Side-chain changes in a minibinder against a bacterial SRPBCC domain protein

The target was a bacterial ligand-binding SRPBCC domain-containing protein.

Target sequence: MPVIYLETLIAAPAARCFDLSRSIDLHQLSTAATQETAVAGITEGLINLNQEVTWRAKHFGIWQHLTSKITAFERPTYFVDEMVQGSFRRFHHTHSFKYNNELTTMQDIFDYTSPLGILGKLADKLFLKKYMTQLLQQRNLVIKAYAESERWQEVLPQE

Starting binder sequence: MTREEILARIKEIVEKIAKNAEDPEDFGVLKIAKGLQKKALAGQNLKKTLKNAEFVLGMFEKHKQ

Here is the predicted structure of the unmutated complex.
Amino acid sequence: MPVIYLETLIAAPAARCFDLSRSIDLHQLSTAATQETAVAGITEGLINLNQEVTWRAKHFGIWQHLTSKITAFERPTYFVDEMVQGSFRRFHHTHSFKYNNELTTMQDIFDYTSPLGILGKLADKLFLKKYMTQLLQQRNLVIKAYAESERWQEVLPQE
Amino acid sequence: MTREEILARIKEIVEKIAKNAEDPEDFGVLKIAKGLQKKALAGQNLKKTLKNAEFVLGMFEKHKQ
Repeated sequence: MPVIYLETLIAAPAARCFDLSRSIDLHQLSTAATQETAVAGITEGLINLNQEVTWRAKHFGIWQHLTSKITAFERPTYFVDEMVQGSFRRFHHTHSFKYNNELTTMQDIFDYTSPLGILGKLADKLFLKKYMTQLLQQRNLVIKAYAESERWQEVLPQE
Repeated sequence: MTREEILARIKEIVEKIAKNAEDPEDFGVLKIAKGLQKKALAGQNLKKTLKNAEFVLGMFEKHKQ
């Protein structure tokens, strides 16, 4: 059962990083490579506890839908999203944020079960893990860049 | 800017990144830029797409120093 762990250092407050990580608008930019768009549920703004979003994205030449739900939420320290419906058998993604000495450490723990089930070979699991890791890294690059620039003001409520 | 000017600028951005991409992070940024170009060619929210493409170029240039 693959687990992806990422750590990203961001020169910005934890609350900013937390809110950017749950922005539907920013997520769509950060995943432009897979043409990801929000098509149902919360389709703009910041997603909150018990809310859902359905994403439509292209993976390996195939359009797929994935619905995720925020199942745990403690601003600005962590939140969790889990798959409701999609190509995985299951996923659980923990986002955590710790602010220290002008840096936020953003950690991602993405725990999933392959869609291939009984035919999921070790090589297939390693390939999917690498692919998903690259997508999460691309997402995190955009979050970091927004948090450390003035652009965060465009996607986060100011009041 | 006209639609054609926006498309030309985004194409220029993609080409700049492609020409100078060297490491895995650069290729990730290039993939994002190409996705924005595809959105622009489809006519999706041209002004916002251009603004995002300019930001992505800025990300790339900052990484290269």

All structures and outcomes here were computed by a predictive model, not measured in an assay.

Trial 1. From what the model said, L36F likely weakened binding sharply. In the starting design, L36 on the binder's second helix rested against target L29 and A32, whereas the variant could not be placed reliably. Phenylalanine is also hydrophobic, so the trouble was probably fitting a broad, rigid ring against this small aliphatic patch. The start remained the working design.

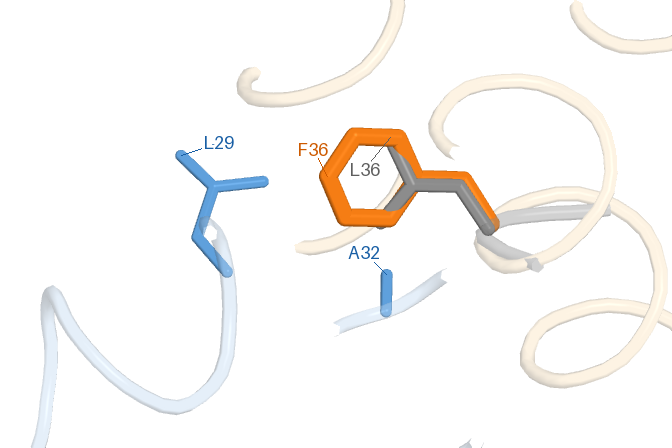
L36F overlaid on the earlier pose, with the old side chain gray, the new one orange and target L29 and A32 blue. These views use one predicted model apiece and draw its polar contacts as dashes; a bond that most other predictions lack is treated as absent in the text.

Trial 2. For predicted binding, G28E was very harmful. G28, also on the second helix, had only grazed target Q138, and with glutamate there the model found no convincing complex. Glycine lets a helix approach another surface closely, and a long, charged side chain may have lacked the room or the water it needed. Glycine stayed.

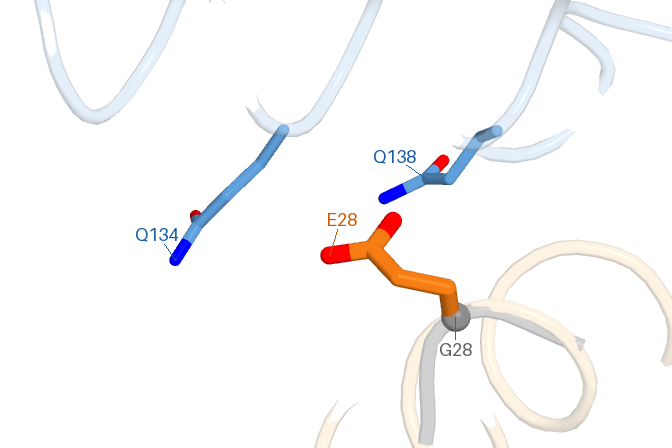
G28E laid onto the earlier pose, beside target Q134 and Q138.

Trial 3. With K31S, the complex was predicted to form more readily. Lysine and serine at this second-helix position both brushed target A33 and Q138, so the contacts did not explain the gain. Possibly it helped to remove a long, flexible, charged side chain that had no salt bridge to the target. K31S entered the working design.

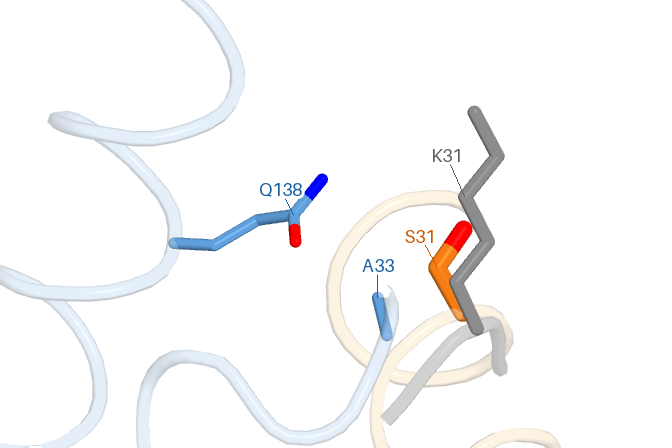
K31S with target A33 and Q138.

Trial 4. By the model's account, F55E likely cost a great deal of binding. F55, on the binder's third helix, had lain against target A145, Y146 and R151; the glutamate variant had no dependable pose. Although a carboxylate could in principle pair with that arginine, it would cover the alanine and tyrosine poorly, and the lost nonpolar packing probably mattered more. F55 was kept.

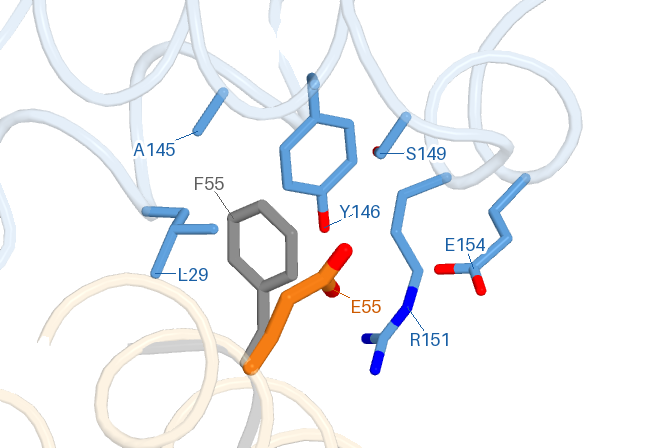
F55E superposed on the earlier pose, among target residues including A145, Y146, R151 and E154.

Trial 5. For modelled binding, G28A was essentially inconsequential. Alanine kept glycine's faint contact with target Q138 and added an equally faint one with L141. Set beside G28E, this suggested that the position had room for a methyl group but gained little from it. The working design retained glycine.

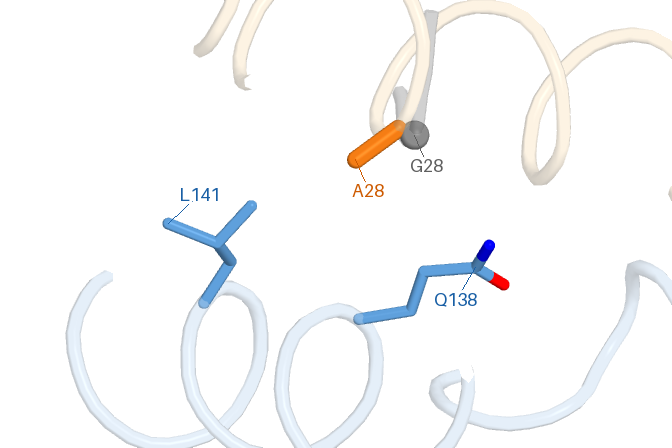
G28A with target Q138 and L141.

Trial 6. Upon K39R, the modelled complex formed more readily. K39, on the second helix, had scarcely reached target Q28 and E36. Arginine hydrogen-bonded to the backbone of both and leaned on target A32, while the backbone of binder G35 gained a hydrogen bond to target Q35. Since the charge was unchanged, the benefit probably came from the guanidinium group's reach and its ability to donate several hydrogen bonds at once. K39R joined K31S in the working design.

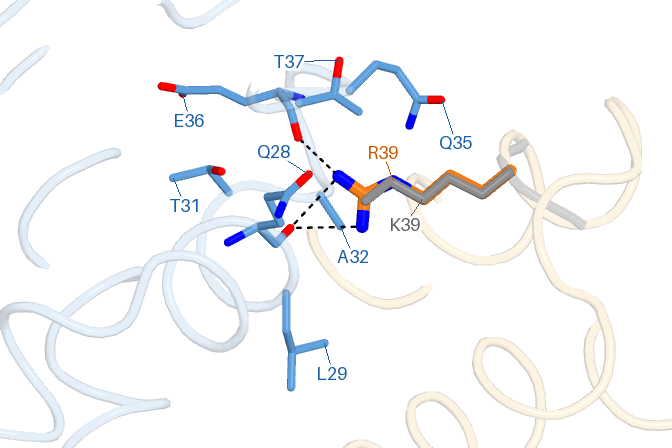
K39R with nearby target residues, including Q28, A32, Q35 and E36.

Trial 7. The model indicated that G35E likely diminished binding greatly. Binder G35 had been close enough to hydrogen-bond to target Q35 through its backbone, and no credible arrangement emerged with glutamate in its place. A bulky, charged side chain presumably kept the second helix from lying so near the target loop. The change was dropped.

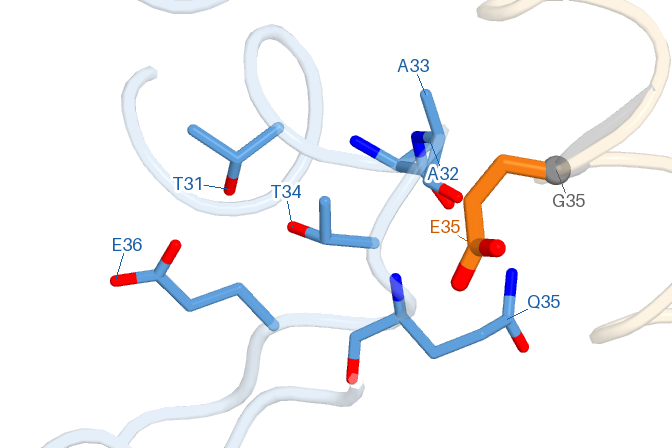
G35E overlaid on the earlier pose, alongside target residues T31 through E36.

Trial 8. In the prediction, I32Y was highly detrimental to binding. I32, in the middle of the second helix, had made light contact with target L29, S30, A32, A33, Q138 and V142. The tyrosine variant could not be positioned with confidence. Light contacts can look like an invitation to add bulk, but here they may have marked the walls of a space too tight for a phenol ring. Isoleucine stayed.

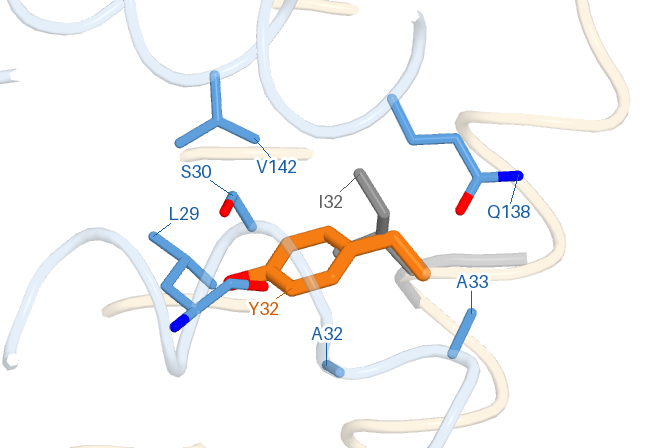
I32Y laid onto the earlier pose, with target L29, S30, A32, A33, Q138 and V142.

Trial 9. After L36M, the complex was expected to form far less readily. Leucine's packing against target L29 and A32 gave way to an uncertain pose. Methionine is similar in volume but longer, unbranched and more flexible. Together with L36F, this suggested that the patch favored leucine's particular shape, and that hydrophobicity alone was not enough. L36 was retained.

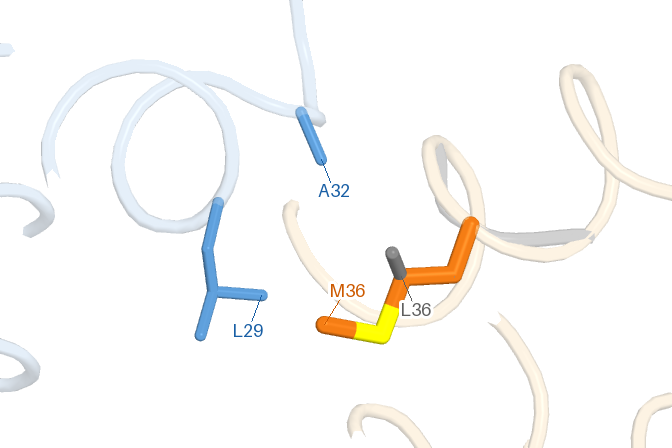
L36M superposed on the earlier pose, next to target L29 and A32.

Trial 10. Going by the model, N52L likely reduced binding severely. In the working design, N52 on the third helix sat against target L29 and hydrogen-bonded to target R151; with leucine, the binding mode was unresolved. Leucine is roughly the same size, but its side chain cannot hydrogen-bond, so it may have left the arginine without a polar partner. Asparagine was kept.

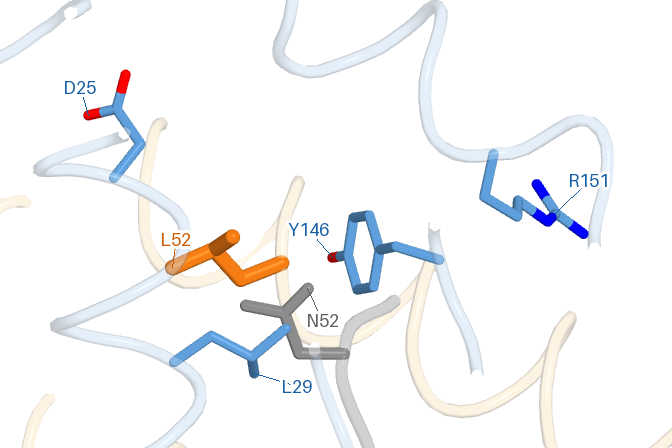
N52L with target D25, L29, Y146 and R151.

Trial 11. For computed binding, F55Y was very damaging. Phenylalanine had fitted against target A145, Y146 and R151, yet a single added hydroxyl left the model without a trustworthy complex. The tip of the ring may have had no space to spare, or the hydroxyl may have been shielded from water with nothing to bond to. The working design was unchanged.

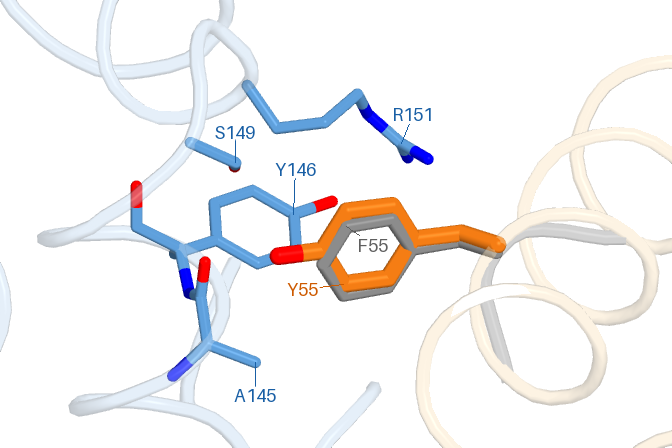
F55Y overlaid on the earlier pose, with target A145, Y146, S149 and R151.

Trial 12. With I32H, the predicted complex formed much less readily. Isoleucine had skimmed the target between the L29 to A33 stretch and the helix bearing Q138 and V142, while the histidine variant found no well-defined placement. Histidine is smaller than tyrosine, so bulk was perhaps only part of the story: both put a flat ring with polar atoms where a branched aliphatic group had been. I32 remained.

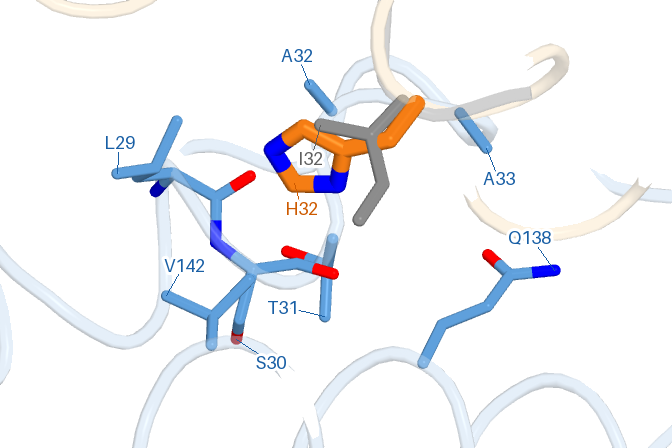
I32H laid onto the earlier pose, among target residues including L29, A33, Q138 and V142.

Trial 13. According to the model, F55W likely impaired binding substantially. Tryptophan still lay against target A145, Y146 and R151, but elsewhere on the third helix binder K51 lost its packing with target R151, and binder M59 lost its packing with target V142. The larger indole probably kept its own contacts by displacing its neighbors. Phenylalanine stayed in the working design.

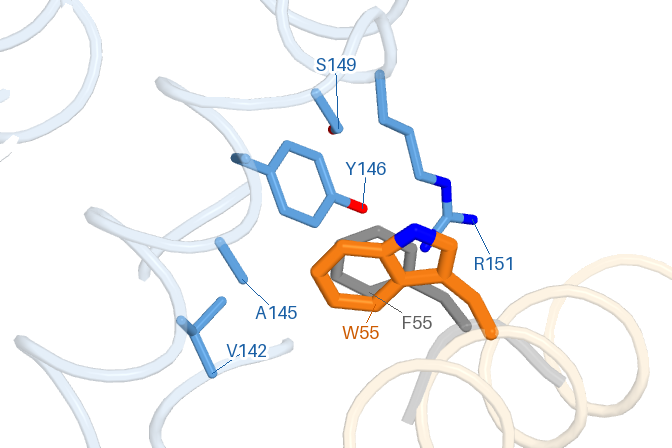
F55W with target V142, A145, Y146, S149 and R151.

Trial 14. For binding as modelled, R39Y was strongly unfavorable. Arginine had bridged the backbone of target Q28 and E36 while resting on A32, and the tyrosine variant yielded no reliable complex. One hydroxyl on a stiff ring presumably could not reproduce that bridge, and tyrosine also lacked the positive charge shared by lysine and arginine. R39 was kept.

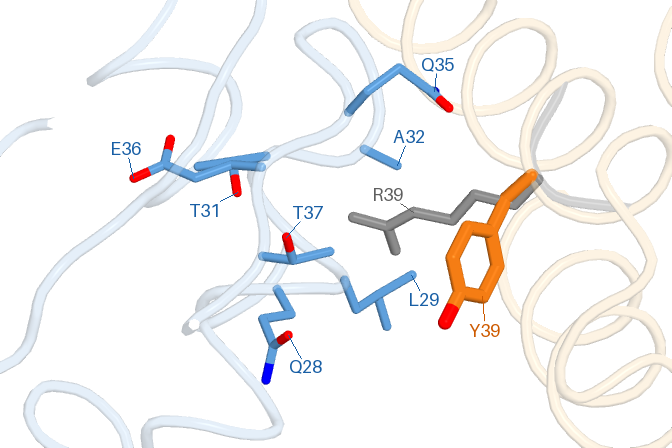
R39Y superposed on the earlier pose, near target residues including Q28, A32 and E36.

Trial 15. Upon L36F, now made alongside K31S and K39R, the complex was predicted to form far less readily. As in the first trial, leucine had nestled against target L29 and A32, and phenylalanine left the pose in doubt. The gains elsewhere on the helix apparently could not offset a poor local fit. Leucine again stayed.

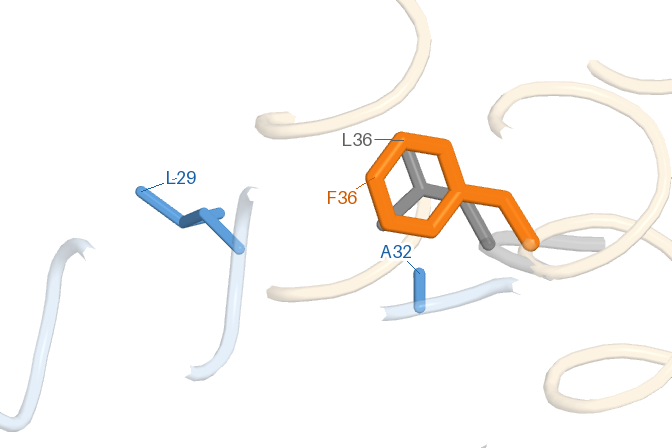
L36F with target L29 and A32.

Trial 16. From what the model said, P24E likely enhanced binding. P24, at the start of the second helix, had made no consistent contact with the target, whereas glutamate just reached target Q134. So slight a contact hardly explained the gain, though a loose polar interaction or a freer backbone may have contributed. P24E was carried forward.

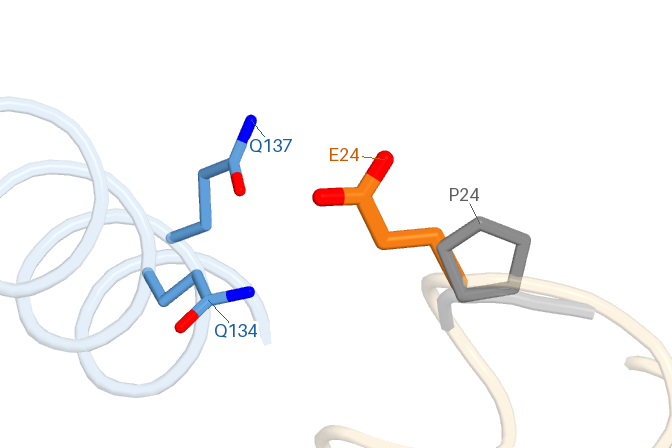
P24E with target Q134 and Q137.

The best design overall carried P24E/K31S/K39R. It had a confidently modelled interface and was predicted to bind far better than the start.

Final binder sequence: MTREEILARIKEIVEKIAKNAEDEEDFGVLSIAKGLQKRALAGQNLKKTLKNAEFVLGMFEKHKQ

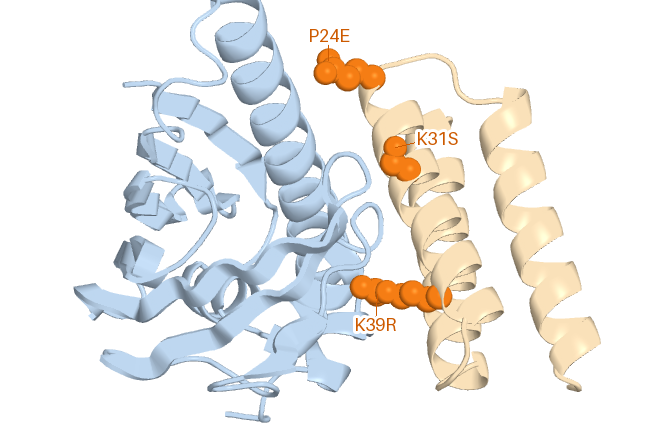
The whole final complex, with the target pale blue, the binder pale orange and the side chains of P24E/K31S/K39R as orange spheres.

Against this target, the predictions favored a close fit along two binder helices. On the second helix, they preferred branched aliphatic side chains, with I32 against target Q138 and L36 against target L29 and A32. They also favored glycine at 35, next to target Q35, and arginine at 39 to engage the target backbone at Q28 and E36. Among the lighter contacts, glycine or alanine suited position 28, serine did better than lysine at 31, and glutamate did better than proline at 24.

On the third helix, the predictions favored a hydrogen-bonding asparagine at 52, facing target R151, and phenylalanine at 55, against target A145, Y146 and R151. The remaining contacts came from positions that were never varied: binder E25 met target L141, binder K38 met target Q35, binder M59 covered target L141, V142 and A145, and binder K51 formed a salt bridge with target E154 despite lying close to the like-charged R151.

The changes to avoid, as far as the predictions went, were glutamate at binder positions 28, 35 or 55, polar rings at 32 or 39, and leucine at 52. Even seemingly conservative swaps, methionine or phenylalanine at 36 and tyrosine or tryptophan at 55, carried a large predicted cost.